# Redesigning an antibody Fv against phosphoribosylglycinamide formyltransferase

The target is phosphoribosylglycinamide formyltransferase from *Clostridium estertheticum*.

Target sequence (possibly a single domain): MPIKEAVKIVMFKCDVSLTQLVHLLNEKYDCQDTIQNLEKKINKGTLKYREAEEIAEVLGYEIQWVKNRRLMC

Starting Fv, with each chain numbered sequentially: VH: EVQLVESGGGLVQPGGSLRLSCAASGFTDSRKLVHWVRQAPGKGLEWVASIRPSRGTTSYADSVKGRFTISADTSKNTAYLQMNSLRAEDTAVYYCARDGGRDSSGRSRIFAMAYWGQGTLVTVSS VL: DIQMTQSPSSLSASVGDRVTITCRASQSISFHLAWYQQKPGKAPKLLIYSSTSLLSGVPSRFSGSRSGTDFTLTISSLQPEDFATYYCQQNFLSPYTFGQGTKVEIK

In silico complex, binder last:
Amino acid sequence: MPIKEAVKIVMFKCDVSLTQLVHLLNEKYDCQDTIQNLEKKINKGTLKYREAEEIAEVLGYEIQWVKNRRLMC
Amino acid sequence: EVQLVESGGGLVQPGGSLRLSCAASGFTDSRKLVHWVRQAPGKGLEWVASIRPSRGTTSYADSVKGRFTISADTSKNTAYLQMNSLRAEDTAVYYCARDGGRDSSGRSRIFAMAYWGQGTLVTVSS
Amino acid sequence: DIQMTQSPSSLSASVGDRVTITCRASQSISFHLAWYQQKPGKAPKLLIYSSTSLLSGVPSRFSGSRSGTDFTLTISSLQPEDFATYYCQQNFLSPYTFGQGTKVEIK
């Protein structure tokens, strides 16, 4: 699932607006983002992995790497 | 283990000033919020102010905005509350608190005030 | 500002009783609610974070639950050491407001 759609679905399920998400991230983590800048990163898929983890965590989710049993690395 | 020790409380006249200190020992993370929470005698808890030491970003309760200033010195692991234009209603025990880190599993962030000092009493009276 | 309405303000109970304390947020706070215990002359102590997560070292008789903006702290079988005042707090967005507190007293 693209990061844009994943973030949008999670925000909807949590009833969290983009404005609130920016505020949460700036209050809970060592970041200082604007609404416009965060929206741009989400839409363009330019979030760092750490940024995606922080978004997930503050909304009650975690990002997991699930082993593909058919495609063993 | 994090231990927090407040100091600087005392008796002050209305209109006066005090500076409270919150010294931390043990492991601290300057990226976690530090809070001041007060409790007037016989009353409930009231959040006063917070700071993220790494960024210096602050927030304040409306009841203290413009009169109180929260600050931090990361080199000393110490947070401060400068209280100016003190009023009788500022009389309270002032607690320093810090957000938790990860829980014992290492997976979940503790989004709450996990560490508290013993409190320091501020009395504003003529 | 997000207001936290806590009820009851006080209750009397006996050892072994099931005790329920409720807290309602004036708007959505997701899961970002904590419960604290405070005994006279002592600092508050964190019991539950993220509405349902029990802090390590807190007895399993304490539990938290959430339904929308309604939050509940339950003590399944009250012990002598549980007579204290309990506070909820939202930590979703500043100002990080507390409920008014619930004093649990010996009947």
């Amino acid at each position: 699932m693209p990061i844009k759609e994943a973030v949008k679905i999670v925000m909807f399920k949590c009833d969290v607006s983009l404005t609130q998400l920016v505020h949460l991230l700036n209050e809970k983590y060592d970041c200082q983002d604007t609404i416009q800048n965060l929206e741009k990163k989400i839409n363009k898929g330019t979030l760092k992995y750490r940024e995606a983890e922080e978004i997930a965590e503050v909304l009650g989710y975690e990002i997991q790497w699930v082993k593909n049993r058919r495609l063993m690395c | 283990e994090v231990q927090l020790v407040e100091s600087g409380g005392g008796l002050v006249q209305p209109g006066g000033s005090l500076r409270l200190s919150c010294a931390a020992s043990g492991f601290t993370d300057s990226r976690k919020l530090v809070h001041w929470v007060r409790q007037a005698p016989g009353k409930g808890l009231e959040w006063v102010a917070s700071i993220r030491p790494s960024r210096g970003t602050t927030s304040y309760a409306d009841s203290v905005k413009g009169r109180f200033t929260i600050s931090a010195d990361t080199s000393k692991n110490t947070a401060y509350l400068q209280m100016n234009s003190l009023r009788a209603e500022d009389t309270a025990v002032y607690y320093c608190a810090r957000d938790g880190g990860r829980d014992s599993s290492g997976r979940s962030r503790i989004f709450a005030m996990a560490y508290w000092g013993q409190g320091t009493l501020v009395t504003v009276s003529s | 500002d997000i207001q936290m309405t806590q009820s009851p303000s006080s209750l009397s109970a006996s050892v072994g009783d099931r005790v329920t304390i409720t807290c309602r947020a004036s708007q959505s706070i997701s899961f970002h609610l904590a419960w604290y215990q405070q005994k006279p002359g002592k600092a508050p102590k964190l019991l539950i974070y993220s509405s349902t997560s029990l802090l390590s070292g807190v007895p399993s008789r304490f539990s938290g639950s959430r339904s929308g903006t309604d939050f509940t702290l339950t003590i399944s079988s009250l012990q002598p050491e549980d007579f204290a005042t309990y506070y909820c707090q939202q930590n979703f967005l500043s100002p990080y407001t507390f409920g008014q507190g619930t004093k649990v007293e010996i009947k």

All structures and binding effects described here are computed rather than measured.

## Round 1: heavy-chain Phe111→Tyr

Comparing heavy-chain Phe111→Tyr with the running best, here the starting design, the predicted advantage goes to the running best. In CDR-H3, Phe111 rests against target Lys28, Tyr29, Glu57 and Val58, bridging two helices. The variant cannot be placed reliably on the target, so its contacts are unknown. The added hydroxyl may be hard to accommodate here.

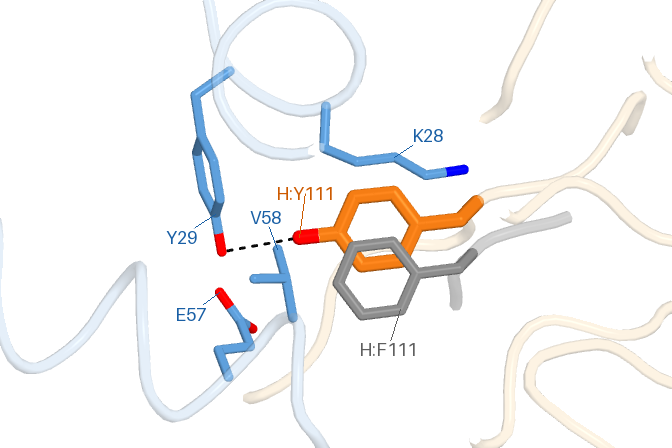
Heavy-chain Phe111→Tyr, with the old side chain gray, the new one orange, and target Lys28, Tyr29, Glu57 and Val58 blue. Each close-up shows one of several predicted models, with close polar atoms joined by dashes; the text follows the consensus of the predictions, so the two can differ.

## Round 2: heavy-chain Phe111→Ile

Heavy-chain Phe111→Ile within CDR-H3 is predicted to strongly disfavor binding. Again, no trustworthy complex emerges. Isoleucine is hydrophobic but shorter and branched, and probably cannot span the helices as the ring does. Together with round 1, this suggests that the site prefers a side chain both flat and nonpolar.

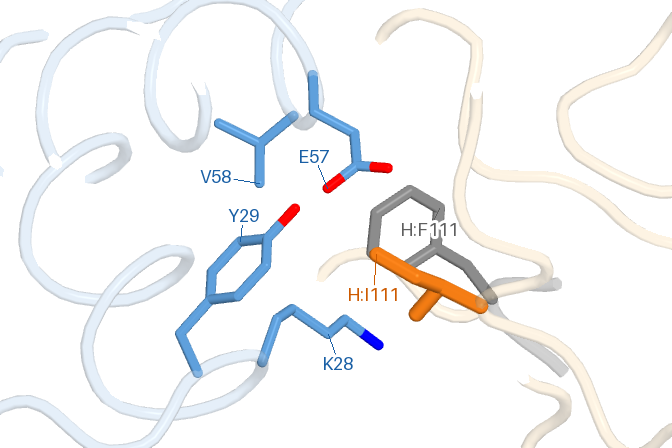
Heavy-chain Phe111→Ile beside target Lys28, Tyr29, Glu57 and Val58.

## Round 3: heavy-chain Arg102→Tyr

The heavy-chain Arg102→Tyr variant looks like a step backward in predicted binding. Arg102, in CDR-H3, forms a salt bridge with target Glu57. The variant's placement is uncertain, but neutral tyrosine cannot supply that charge pairing, which likely accounts for the loss.

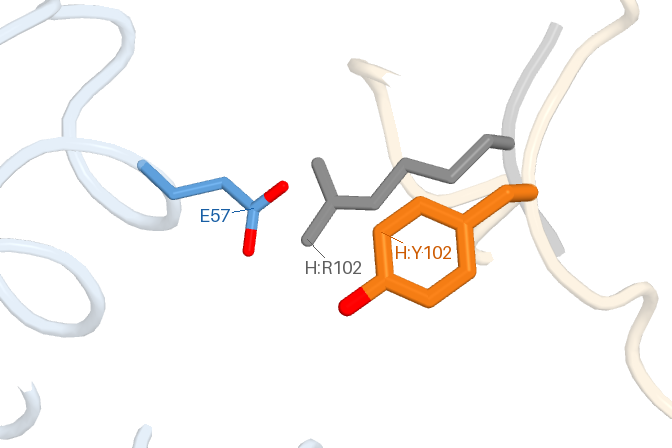
Heavy-chain Arg102→Tyr beside target Glu57.

## Round 4: light-chain Phe92→Met

The light-chain Phe92→Met substitution compromises predicted affinity. In CDR-L3, Phe92 covers a largely nonpolar patch formed by target Val16, Gln20 and Leu24. Flexible methionine may cover it less well than a rigid ring, though there is no dependable structure to confirm this.

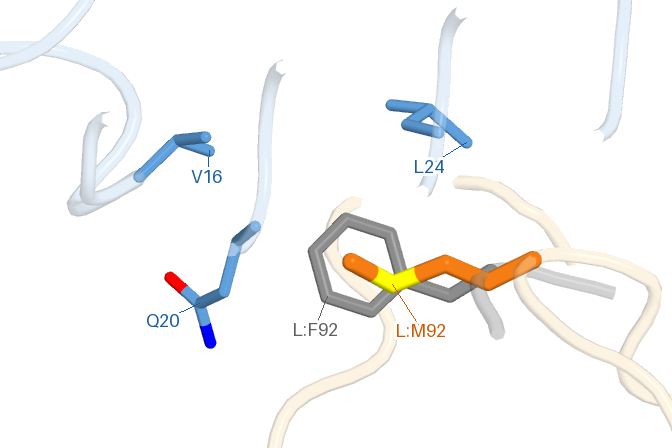
Light-chain Phe92→Met near target Val16, Gln20 and Leu24.

## Round 5: heavy-chain Arg31→Ile

If you make heavy-chain Arg31→Ile, predicted binding goes up. In CDR-H1, Arg31 touches target Asp30 but also lies near the like charge of target Arg50. Isoleucine makes no lasting contact.

The neighbors rearrange too. The salt bridge to target Asp30 passes from heavy-chain Arg55 to heavy-chain Arg52, Arg55 leaves target Cys31, and heavy-chain Thr57 gains a hydrogen bond to target Gln32. Relief of repulsion, this rearrangement or both may explain the gain in this setting. Ile31 is carried forward.

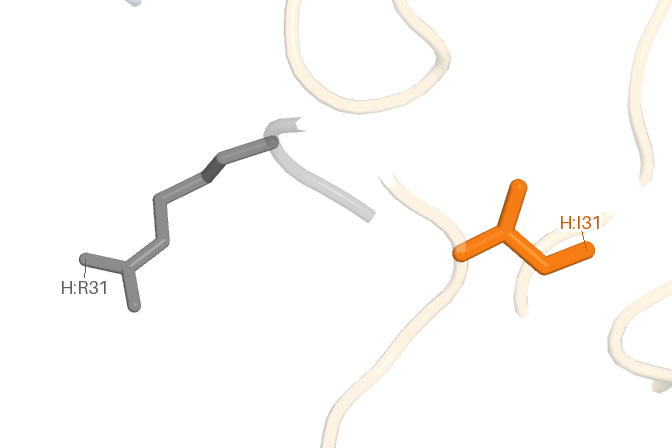
Heavy-chain Arg31→Ile, with the old binder laid onto the new pose and no target residue near enough to draw.

## Round 6: heavy-chain Arg109→Tyr

Heavy-chain Arg109→Tyr is worth a look, because it greatly impairs predicted binding. Arg109 reaches from CDR-H3 to hydrogen-bond with the backbone of target Lys28, whereas tyrosine only grazes target Glu57. Heavy-chain Thr57 also loses its bond to target Gln32. Target Lys28 ends a helix, where exposed carbonyls may favor a positively charged partner.

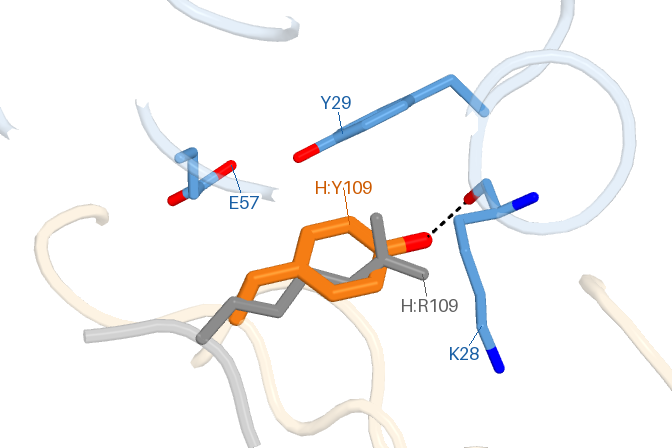
Heavy-chain Arg109→Tyr near target Lys28, Tyr29 and Glu57.

## Round 7: light-chain Leu93→Tyr

Between light-chain Leu93→Tyr and the running best, the running best has the advantage in computed binding. Leu93, in CDR-L3, lies along a helix face made of target Gln20, His23 and Leu24. Tyrosine keeps Gln20 and His23 but loses Leu24, suggesting that the smaller aliphatic side chain fits this face better.

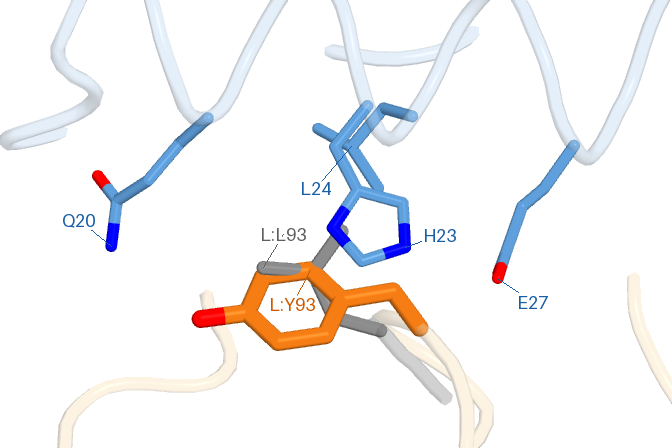
Light-chain Leu93→Tyr beside target Gln20, His23, Leu24 and Glu27.

## Round 8: heavy-chain Arg52→Asn

Heavy-chain Arg52→Asn within CDR-H2 is predicted to favor binding. Arginine hydrogen-bonds to the target backbone at Lys28 and Tyr29, leans on Tyr29 and Asp30, and forms a salt bridge with Asp30. Asparagine simply bonds to the backbone of target Glu27 and Tyr29.

Giving up a salt bridge can therefore accompany a gain. A short amide may match this backbone while sacrificing less freedom of motion than a long side chain. Asn52 joins the running best.

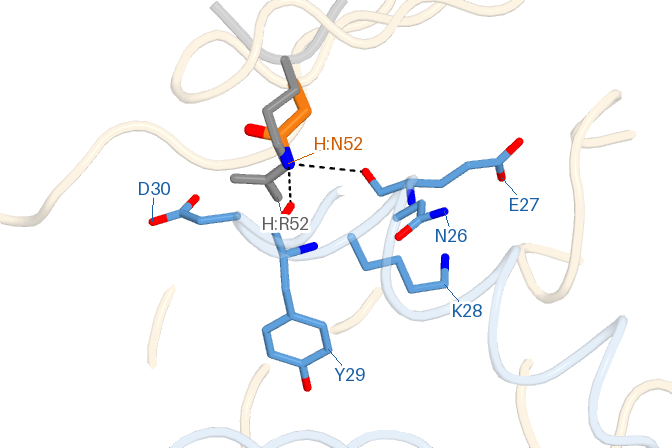
Heavy-chain Arg52→Asn alongside target Asn26 through Asp30.

## Round 9: heavy-chain Asn52→Lys

The heavy-chain Asn52→Lys variant looks like a large step backward in modelled binding. Lysine keeps the backbone bond to target Tyr29, but trades the one to Glu27 for Asn26 and merely rests against Glu27. Packing is also lost between heavy-chain Arg109 and target Lys28, and between light-chain Leu93 and target Leu24. A long, charged side chain here may unsettle the wider interface.

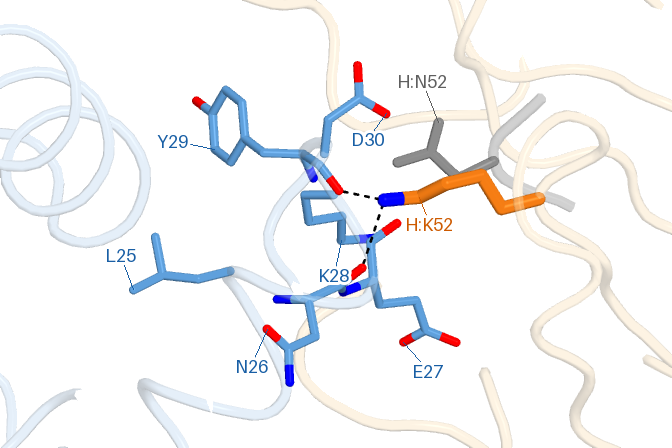
Heavy-chain Asn52→Lys alongside target Leu25 through Asp30.

## Round 10: light-chain Ser30→Leu

The light-chain Ser30→Leu substitution boosts predicted affinity. In CDR-L1, serine hardly reaches target Cys14, while leucine settles against both Cys14 and Leu59. Covering this nonpolar patch plausibly supplies the gain.

Elsewhere, heavy-chain Ser54 swaps its hydrogen bond to target Asp30 for packing, and heavy-chain Thr57 comes against target Asn26. Heavy-chain Phe111 loses target Val58, and light-chain Phe92 loses target Val16. Leu30 is carried forward.

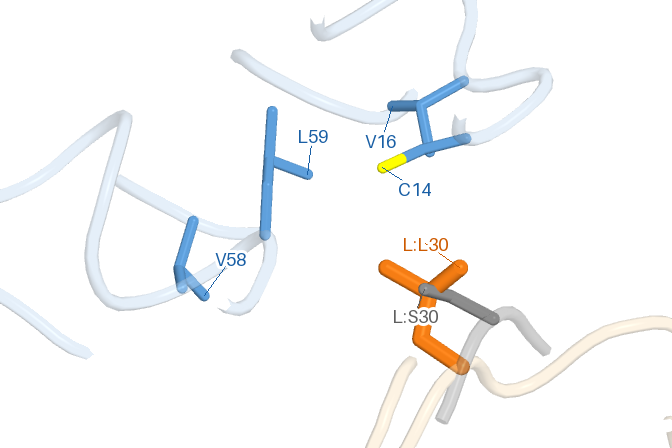
Light-chain Ser30→Leu near target Cys14, Val16, Val58 and Leu59.

## Round 11: heavy-chain Leu33→Asn

If you make heavy-chain Leu33→Asn, predicted binding stays about level. This CDR-H1 position exchanges packing against target Lys28 for a hydrogen bond to the Glu27 backbone. Heavy-chain Asn52 and Ser54 gain bonds to the target backbone at Asn26 and Tyr29, respectively, while heavy-chain Arg55 loses target Cys31. Polar groups must shed water to pair up, so the new bonds may only repay the lost packing. Leu33 stays.

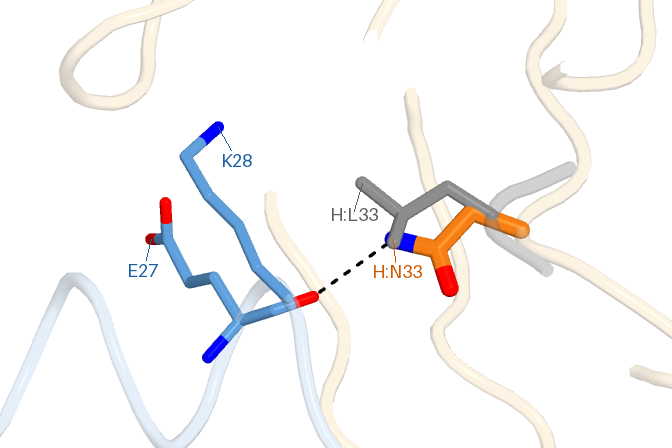
Heavy-chain Leu33→Asn beside target Glu27 and Lys28.

## Round 12: heavy-chain Asn52→Lys

Heavy-chain Asn52→Lys, now alongside light-chain Leu30, deserves a look because it sharply impairs predicted binding. Lysine bonds to the target backbone at Asn26, Tyr29 and Cys31, but gives up asparagine's bond to Glu27. Despite some gains elsewhere, heavy-chain Leu33 loses target Lys28 and heavy-chain Thr57 loses its bond to target Asn26. As in round 9, lysine seems to find partners at its neighbors' expense.

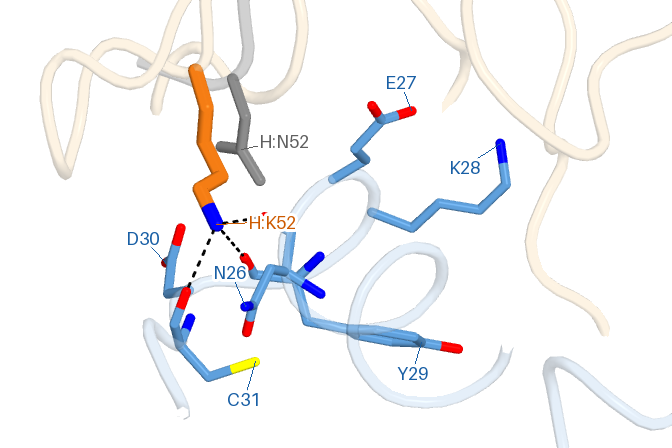
Heavy-chain Asn52→Lys alongside target Asn26 through Cys31.

## Round 13: heavy-chain Ile31→Arg

Heavy-chain Ile31→Arg against the running best is roughly a tie in predicted binding. Where isoleucine has no stable contact, the restored arginine forms a salt bridge with target Asp30, while heavy-chain Arg55 loses target Cys31. The benefit seen in round 5 thus appears to depend on context: with heavy-chain Arg52 gone, Arg31 may pair with Asp30 more readily. Ile31 stays.

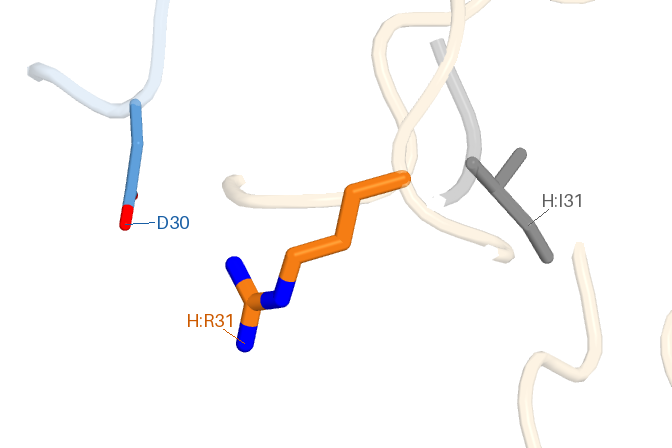
Heavy-chain Ile31→Arg beside target Asp30.

## Round 14: heavy-chain Arg55→Leu

Heavy-chain Arg55→Leu within CDR-H2 is predicted to strongly disfavor binding. Arginine lies against target Cys31 and Gln32, and leucine touches these plus Asp30. The light chain gains some contacts, but heavy-chain Leu33 loses target Lys28, and heavy-chain Asn52 and Thr57 lose their bonds to the target backbone at Glu27 and Asn26. A nonpolar side chain probably suits this polar, acidic loop poorly.

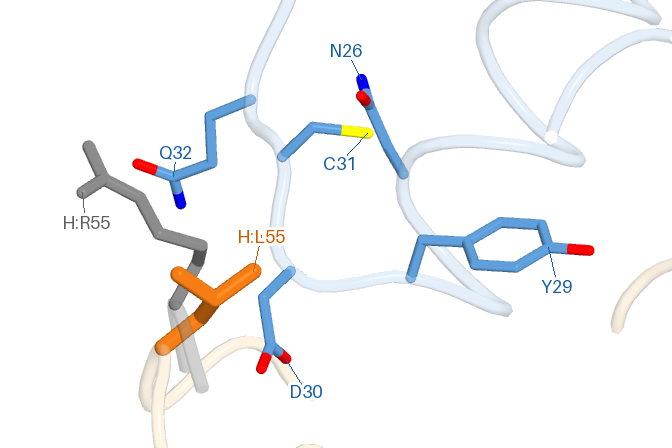
Heavy-chain Arg55→Leu near target Asp30, Cys31 and Gln32.

## Round 15: heavy-chain Arg109→Tyr

Made on the current running best, heavy-chain Arg109→Tyr looks like a major step backward in predicted binding. This time tyrosine preserves the hydrogen bond to the target Lys28 backbone and adds packing against Tyr29 and Glu57. Other contacts shift both ways, with losses at heavy-chain Leu33, Ser54 and Thr57. Since tyrosine fares badly with or without that bond, arginine's charge may be what matters.

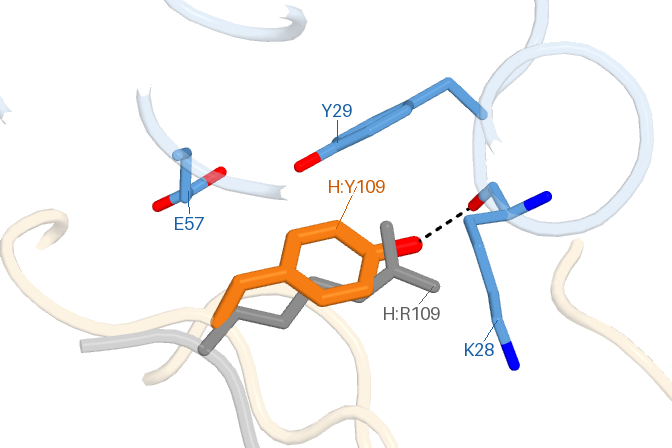
Heavy-chain Arg109→Tyr beside target Lys28, Tyr29 and Glu57.

## Round 16: light-chain Ser94→Asn

The light-chain Ser94→Asn substitution compromises computed affinity. Either residue hydrogen-bonds from CDR-L3 to target Glu27, so the local contact does not explain the difference. Heavy-chain Leu33, Ser54 and Thr57 lose contacts with target Lys28, Asp30 and Asn26, respectively, hinting that the larger side chain shifts the target.

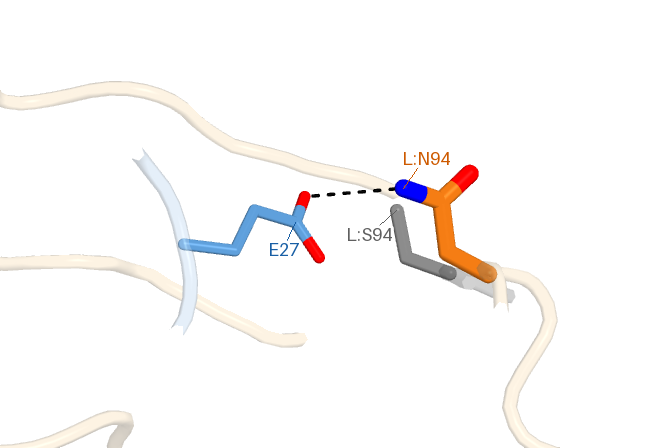
Light-chain Ser94→Asn beside target Glu27.

## Round 17: light-chain Phe92→Leu

If you make light-chain Phe92→Leu, predicted binding goes down. Both side chains touch target Leu24. Nearby, light-chain Leu93 trades target Gln20 for His23, while heavy-chain Thr57 loses packing against target Asn26 and heavy-chain Ser54 switches to hydrogen-bonding with target Asp30. These shifts offer no clear cause, but methionine's similar result suggests that the ring's size and rigidity help.

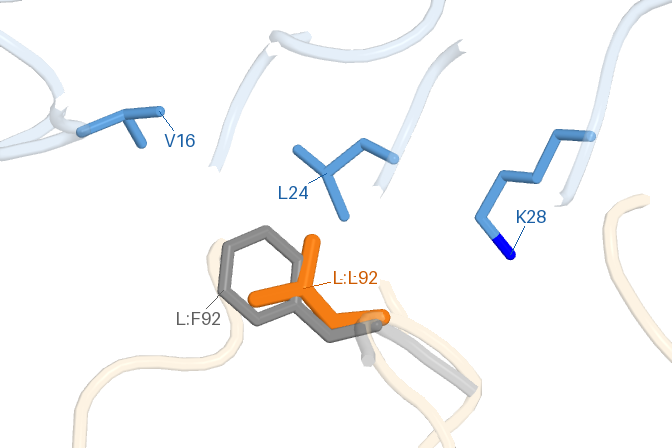
Light-chain Phe92→Leu near target Val16, Leu24 and Lys28.

## The overall best design

The best design comes from round 10 and carries heavy-chain Arg31→Ile, heavy-chain Arg52→Asn and light-chain Ser30→Leu. It is predicted to bind far better than the start, and its interface is modelled with confidence.

Final sequence: VH: EVQLVESGGGLVQPGGSLRLSCAASGFTDSIKLVHWVRQAPGKGLEWVASINPSRGTTSYADSVKGRFTISADTSKNTAYLQMNSLRAEDTAVYYCARDGGRDSSGRSRIFAMAYWGQGTLVTVSS VL: DIQMTQSPSSLSASVGDRVTITCRASQSILFHLAWYQQKPGKAPKLLIYSSTSLLSGVPSRFSGSRSGTDFTLTISSLQPEDFATYYCQQNFLSPYTFGQGTKVEIK

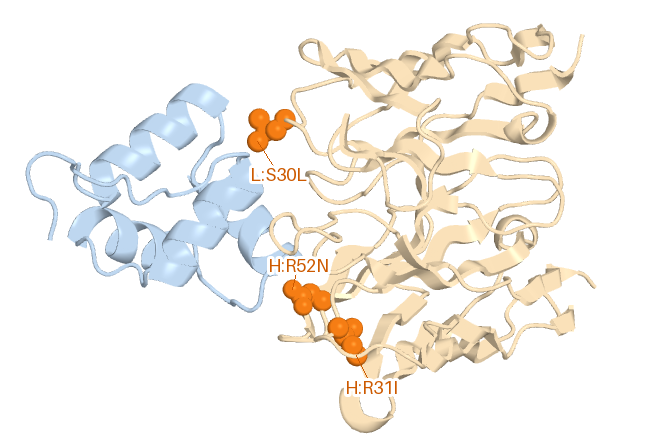
The final complex, with the target pale blue, the binder pale orange and the side chains that differ from the start as orange spheres.

## What this target wants from a binder

In CDR-H3, the predictions favor phenylalanine at heavy-chain 111, against target Lys28, Tyr29 and Glu57. They also favor arginines at heavy-chain 102, paired with target Glu57, and 109, bonded to the target Lys28 backbone. Heavy-chain Arg107 pairs with target Glu62, though its contribution is untested.

Along target Asn26 through Gln32, they favor polar partners: a short amide at heavy-chain 52, arginine at heavy-chain 55 and a small hydroxyl at light-chain 94. Heavy-chain 31 and 33 are more forgiving in the final setting, accepting arginine and asparagine, respectively.

On the light chain, they favor nonpolar cover: leucine at 30 for target Cys14 and Leu59, and phenylalanine at 92 with leucine at 93 around target Leu24. Light-chain Phe31, His32, Asn91 and Tyr96 also make contacts but are never varied.

The predictions weigh most heavily against lysine at heavy-chain 52, leucine at 55, tyrosine at 109 and isoleucine at 111. Several of these can add local contacts while predicted binding falls, so judge each substitution by what happens across the whole interface.